# Changes to a minibinder against RimM

The target was the bacterial ribosome maturation factor RimM.

Target sequence: MDIDSCYQLGYVIKPHGLKGDVSIFIDADNPQAYRNLESVFIQQDNQLVPFFISRIKISGEKAILNLEESNDIDSAQLLKGSALFLPLTALPKLDEDQFYFHEIIGFVIEDENLGEIGQVITVYDAGPQDLLAIDHKSIEVLLPINDHTIIKVDKNKKQIIVNIPDGLLDIYLSENDNED

Starting binder sequence: SNFMSLAETEKIISKFIQGEEISEEELEFLRELKEELMEQKKEEEDPEKRRRTLIYIVYIIAILWIHQ

Every structure and binding effect described here was computed, not measured.

## Design 1: V58L, I66A

V58L and I66A changed the binder's third helix, where Val58 touched target Pro144 and Leu168, and Ile66 touched target His148. Benchmarked against the starting design, which served as the first reference, the variant ranked far lower for predicted binding. Leu58 kept target Leu168 but exchanged Pro144 for Leu142 and Tyr172, while Ala66 still reached His148. Leucine may have been too bulky for this hydrophobic patch, though either change could have been responsible.

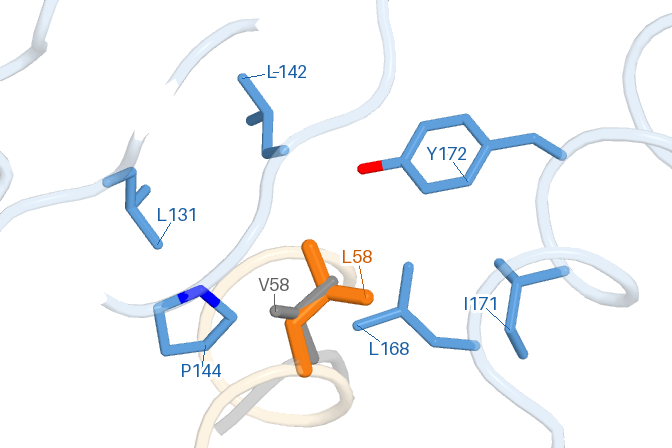
V58L, with the old side chain gray, the new one orange, and target residues including Leu142, Pro144, Leu168 and Tyr172 blue. Here and below, any dashes link polar atoms that lie close in one sampled model; the text goes by what most predictions agree on, which may be fewer bonds.

## Design 2: I17V, R51F

I17V shortened a first-helix residue lying against target Pro128 and Gln129, and R51F replaced a third-helix arginine salt-bridged to target Glu140. In this variant, predicted recognition of RimM improved, and it became the reference. Val17 kept the same partners. Phe51 gave up the salt bridge to rest on target Tyr124 and Leu142, and binder Leu54 and Val58 also gained Leu142. Burying this nonpolar surface plausibly outweighed the lost charge pair, although R51F was not tested alone.

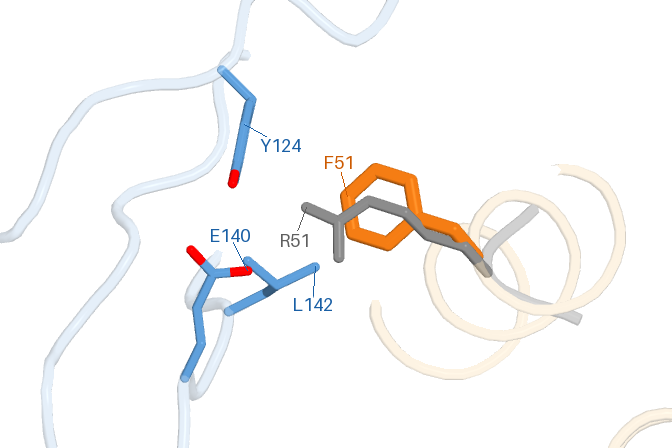
R51F beside target Tyr124, Glu140 and Leu142.

## Design 3: V17E, Q68N

The V17E, Q68N variant was built from the reference, where Val17 met target Pro128 and Gln129 and the terminal Gln68 grazed target Asp166. Toward RimM, it was predicted to be much the weaker binder. Glu17 retained both partners, while Asn68 made no lasting contact. The contacts explained little, but a carboxylate partly shielded from water by the proline may have been costly.

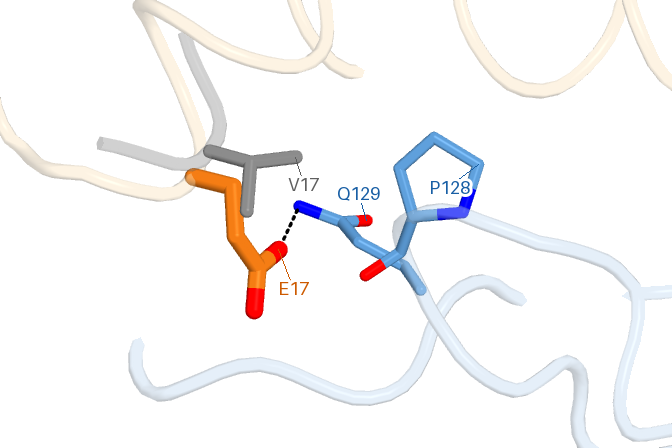
V17E beside target Pro128 and Gln129.

## Design 4: F16R, I57V, V58I, I61V

F16R replaced a first-helix residue that brushed target Gln129 and Asn146. In the third helix, I57V altered a contact with target Ile171, V58I one with Leu142, Pro144 and Leu168, and I61V one with Gly167, Leu168 and Ile171. With these changes in place, predicted binding fell sharply. Arg16 hydrogen-bonded to target His148 and Val57 kept its partner, but Ile58 lost target Leu168 and Val61 lost target Ile171. A poorer fit against the target helix carrying those residues was a likely cause.

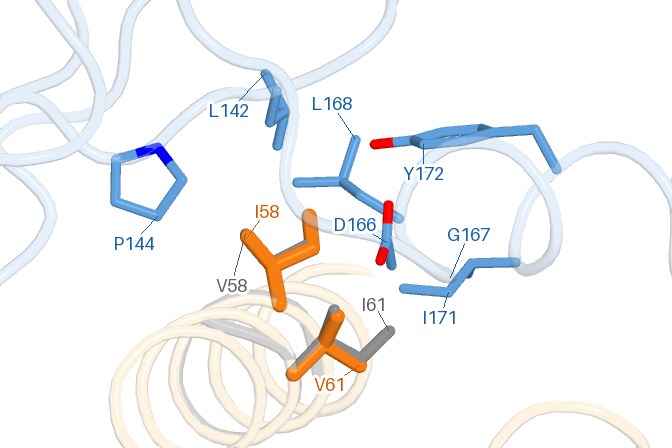
V58I and I61V beside target Leu142, Pro144, Gly167, Leu168 and Ile171.

## Design 5: F51Y, I66F

F51Y added a hydroxyl to the ring touching target Tyr124 and Leu142, and I66F enlarged the residue on target His148. Benchmarked against the reference, the variant ranked lower for predicted binding. Tyr51 hydrogen-bonded to target Glu140 and kept Leu142 but left Tyr124, while Phe66 stayed on His148. The polar bond may have been a poor trade for aromatic packing, though the bulk of Phe66 could also have mattered.

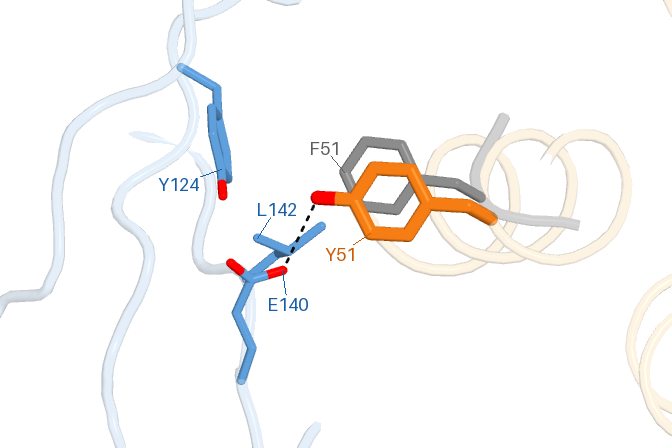
F51Y beside target Tyr124, Glu140 and Leu142.

## Design 6: F51R, Y59E

F51R removed the ring on target Tyr124 and Leu142. Y59E replaced a third-helix tyrosine that covered target Pro128, Gln129, Leu131 and Pro144 and hydrogen-bonded to the Gln129 backbone. In this variant, computed recognition was poorer than in the reference. Arg51 recovered the salt bridge to target Glu140, but Glu59 only skimmed the surface, and binder Leu54 and Val58 lost target Leu142. Both charged substitutions probably sacrificed useful nonpolar burial.

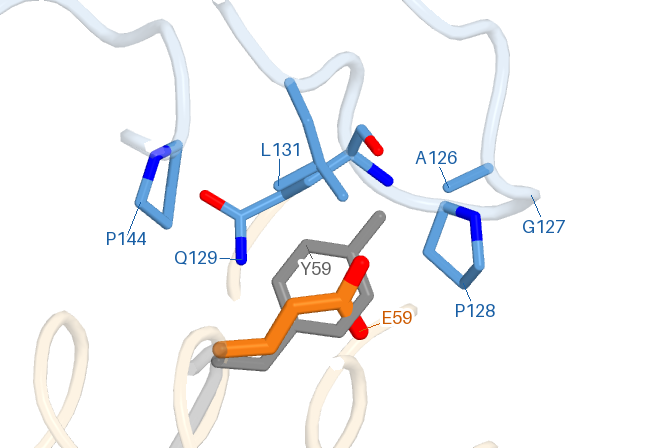
Y59E beside target Pro128, Gln129, Leu131 and Pro144.

## Design 7: L54F, I61S

The L54F, I61S variant was built from the reference, whose third helix placed Leu54 on target Leu142 and Tyr172, and Ile61 on target Gly167, Leu168 and Ile171. It was predicted to be by far the weaker binder. No reliable bound arrangement emerged, so new contacts could not be assigned. Phenylalanine may have crowded the interface, or the small, polar serine may have left hydrophobic surface uncovered.

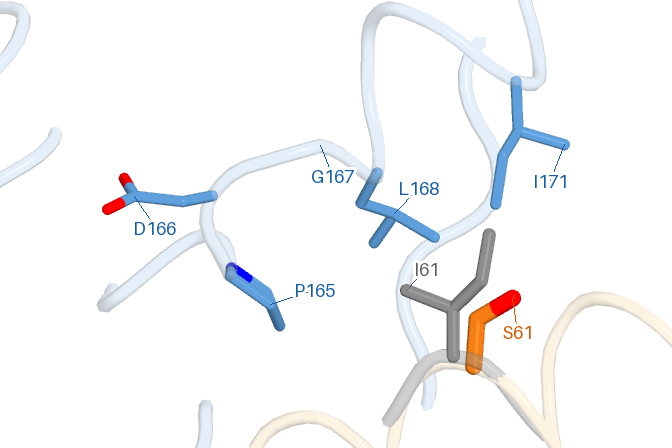
I61S with target Gly167, Leu168 and Ile171.

## Design 8: M38I, A62K

M38I changed a second-helix residue resting on target Ile171, and A62K changed a third-helix alanine just within reach of target Pro144 and Pro165. With both in place, predicted binding fell steeply. The binder could not be placed with confidence. A long, charged lysine may not have fitted near the prolines, but the branched Ile38 remained another possible cause.

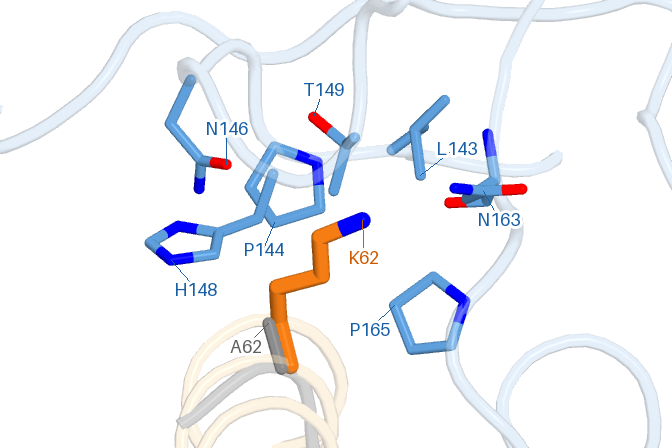
A62K, with the variant laid onto the reference pose, near target Pro144, His148 and Pro165.

## Design 9: I57Y

I57Y put an aromatic ring where the binder's Ile57 had touched target Ile171. Benchmarked against the reference, the variant ranked far lower for predicted binding. Tyr57 still met Ile171, but binder Met38 lost that same partner, and binder Val58 lost target Leu168. This single change suggested that a large ring here kept its own contact at the expense of its neighbors' packing.

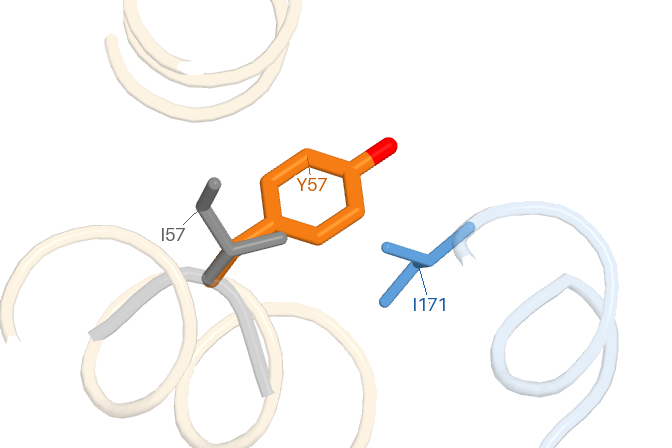
I57Y beside target Ile171.

## Design 10: V58I, Y59V, W65I, I66N

V58I and Y59V changed residues that together covered target Pro128, Gln129, Leu131, Leu142, Pro144 and Leu168. W65I removed a ring spanning target His148, Asn163, Pro165 and Asp166, and I66N changed another partner of His148. In this variant, predicted recognition was far poorer than in the reference. Ile58 touched only target Leu131 and Pro144, Val59 only target Pro128, and Ile65 only target Pro165, while Asn66 scarcely reached His148. The widespread loss of packing was the likely cause, with no single change isolated.

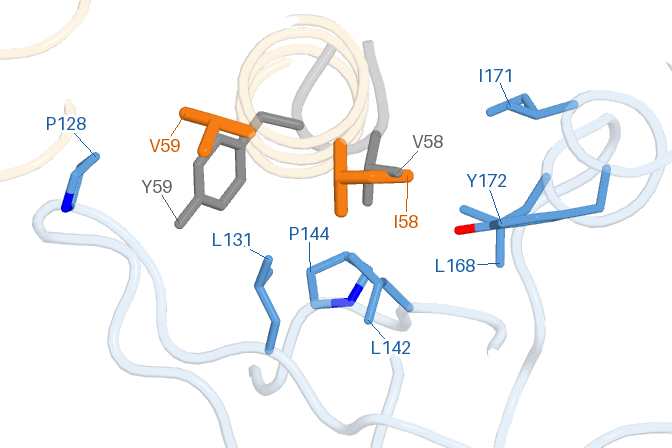
V58I and Y59V beside target Pro128, Leu131, Leu142, Pro144 and Leu168.

## Design 11: E10D, I13V, F16Q, I57L

The E10D, I13V, F16Q, I57L variant was built from the reference, still Design 2. In the first helix, Glu10 had no stable partner, Ile13 touched target Pro128, and Phe16 brushed target Gln129 and Asn146; in the third, Ile57 met target Ile171. The variant was predicted to be the stronger binder, and all four changes entered the reference.

Val13 kept its partner, while Asp10, Gln16 and Leu57 grazed target Pro128, His148 and Ile171, respectively. Ile171 also gained packing from binder Leu54 and a backbone hydrogen bond from binder Lys41. The changes may together have seated the binder better against the target helix.

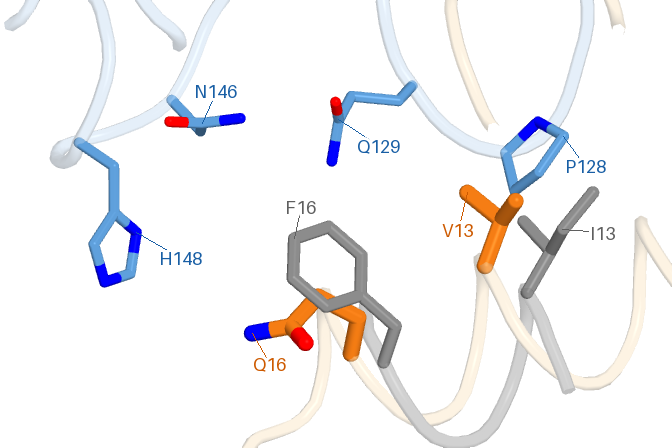
I13V and F16Q beside target Pro128, Gln129, Asn146 and His148.

## Design 12: V13I, Y59L, I66R, Q68M

V13I restored isoleucine against target Pro128, and Y59L replaced the tyrosine on target Pro128, Gln129 and Leu131. I66R and Q68M changed residues touching target His148 and, faintly, Asp166. With these in place, predicted binding fell far below the reference. Leu59 met target Gln129 and Pro144 without tyrosine's backbone hydrogen bond, Arg66 added a hydrogen bond to target His148, and Ile13 and Met68 kept the earlier contacts. Leucine's branched shape or arginine's charge may have been unfavorable, but the contacts did not settle this.

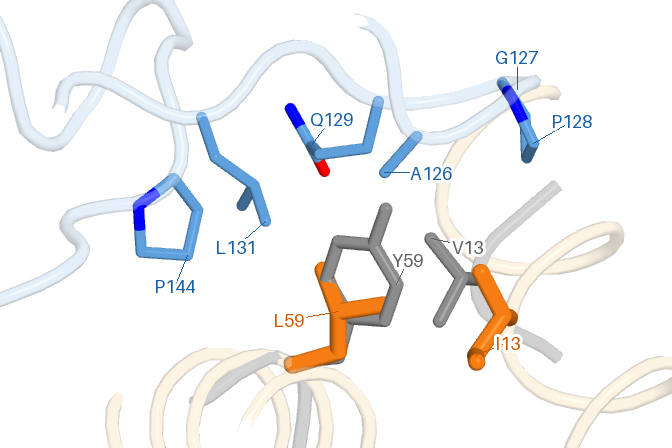
Y59L and V13I beside target Pro128, Gln129, Leu131 and Pro144.

## Design 13: Y59M

Y59M alone replaced the tyrosine that lay on target Pro128, Gln129 and Leu131 and hydrogen-bonded to the Gln129 backbone. In this variant, predicted recognition improved, and it became the reference. Met59 touched only Gln129, while binder Val17 and Ile55 lost target Gln129 and Ala126, respectively. These losses did not explain the gain. Flexible, unbranched methionine may have fitted the target loop with less strain, and tyrosine's hydrogen bond appeared dispensable.

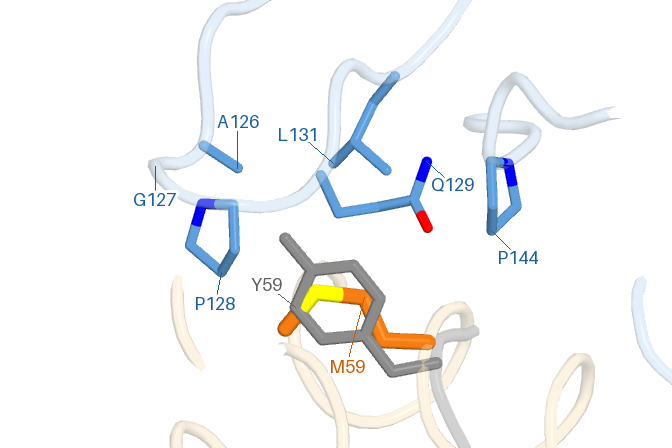
Y59M beside target Ala126, Pro128, Gln129 and Leu131.

## Design 14: L54F, I55W, I61S, I66N

L54F enlarged the residue on target Ile171 and Tyr172, and I55W its third-helix neighbor on target Leu131. I61S put a polar group in place of the contact with target Gly167, Leu168 and Ile171, and I66N did likewise at His148. Benchmarked against the reference, the variant ranked far lower for predicted binding. Its placement was uncertain, as in Design 7, which shared L54F and I61S. That pair may again have disrupted the hydrophobic face, leaving the roles of the other changes unknown.

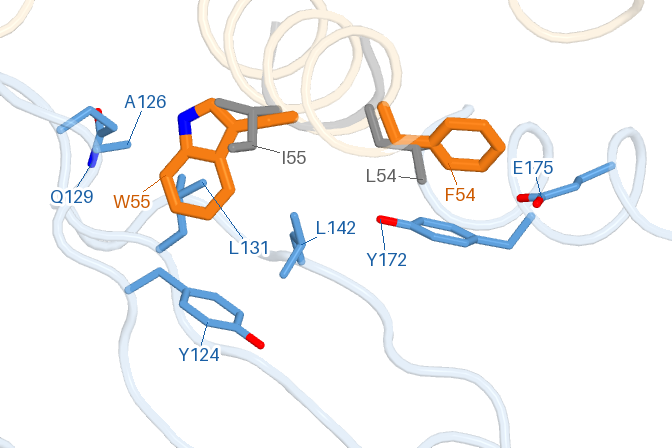
I55W and L54F, with the variant laid onto the reference pose, near target Tyr124, Leu131, Leu142 and Tyr172.

## Design 15: Q68N

Q68N shortened the binder's terminal residue, which lightly touched target Asp166. In this variant, predicted recognition was about equal to that of the reference, and the change was not kept. Asn68 had no persistent partner, so the contact seemed to matter little. This pointed to V17E as the likelier cause of the loss in Design 3, although the surrounding sequence differed.

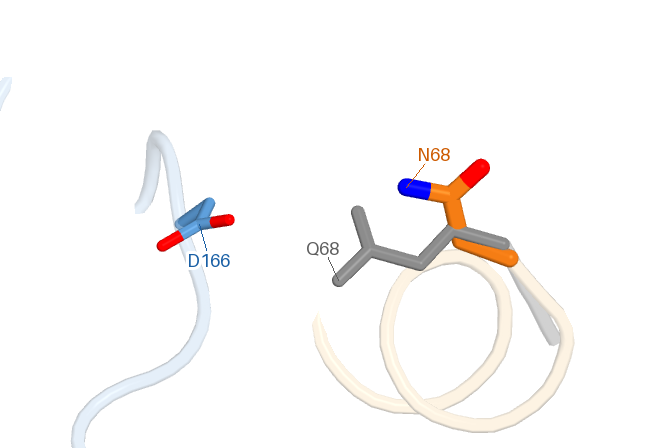
Q68N near target Asp166.

## Design 16: Q16M, I61L

The Q16M, I61L variant was built from the reference, where Gln16 grazed target His148 and Ile61 sat on target Gly167, Leu168 and Ile171. It was predicted to be the weaker binder. Met16 brushed target Gln129 and Asn146, Leu61 added target Pro165, and binder Lys41 gained a salt bridge to target Glu175. However, binder Met38 lost target Ile171 and binder Met59 lost target Gln129, suggesting that the new shapes disturbed packing elsewhere.

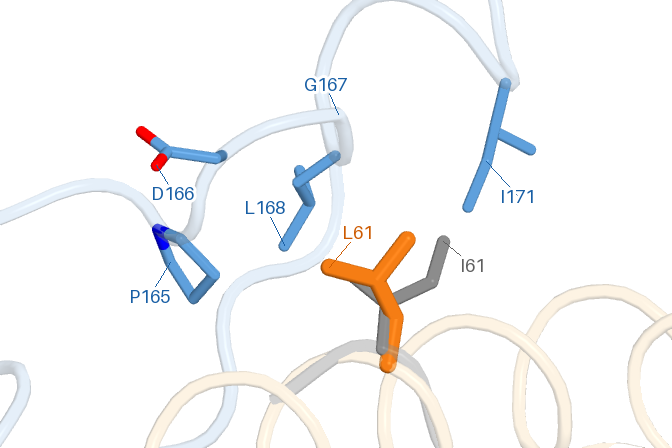
I61L beside target Pro165, Gly167, Leu168 and Ile171.

## What the predictions favored

Design 13 was the best overall and ranked far above the start for predicted binding. It carried E10D, I13V, F16Q, I17V, R51F, I57L and Y59M, and its interface was modelled with confidence.

Final binder sequence: SNFMSLAETDKIVSKQVQGEEISEEELEFLRELKEELMEQKKEEEDPEKRFRTLIYLVMIIAILWIHQ

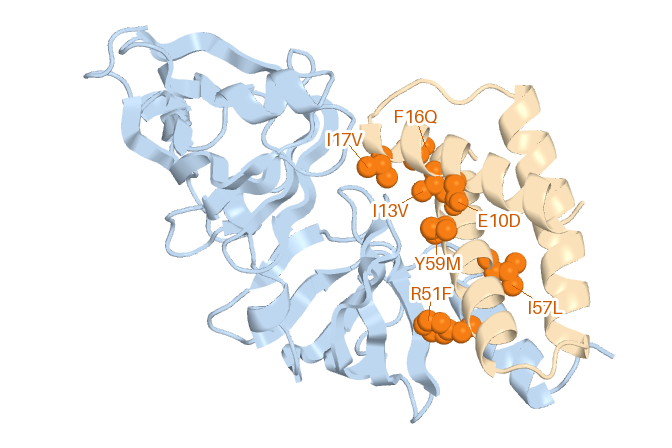
The final complex, with RimM pale blue, the binder pale orange, and side chains that differ from the start as orange spheres.

The predictions favored a closely fitted hydrophobic face on the binder's third helix. Phe51 covered target Tyr124 and Leu142, Leu54 met target Ile171 and Tyr172, and Ile55 met target Leu131. At the center, compact Val58 sat among target Leu131, Leu142, Pro144, Leu168 and Tyr172, with Ile61 against the target helix and small Ala62 on target Pro144. The broad ring of Trp65 spanned target His148, Asn163, Pro165 and Asp166, with Ile66 also on His148. Flexible methionine at binder position 59 was the only gain traced to a single change. Around this face, binder Val13 touched target Pro128, binder Met38 and Lys41 engaged target Ile171, and binder Arg50 formed a salt bridge with target Glu175.

The predictions most directly disfavored tyrosine at binder position 57, where a medium aliphatic side chain was preferred. Combined changes also argued, less firmly, against enlarging binder residues 54, 58 or 62, replacing Ile61, Trp65 or Ile66, placing negative charge at 17 or 59, and trading the packing of Phe51 for a polar bond to target Glu140. Overall, nonpolar side chains of suitable size and shape appeared to matter more for predicted binding than added hydrogen bonds or salt bridges.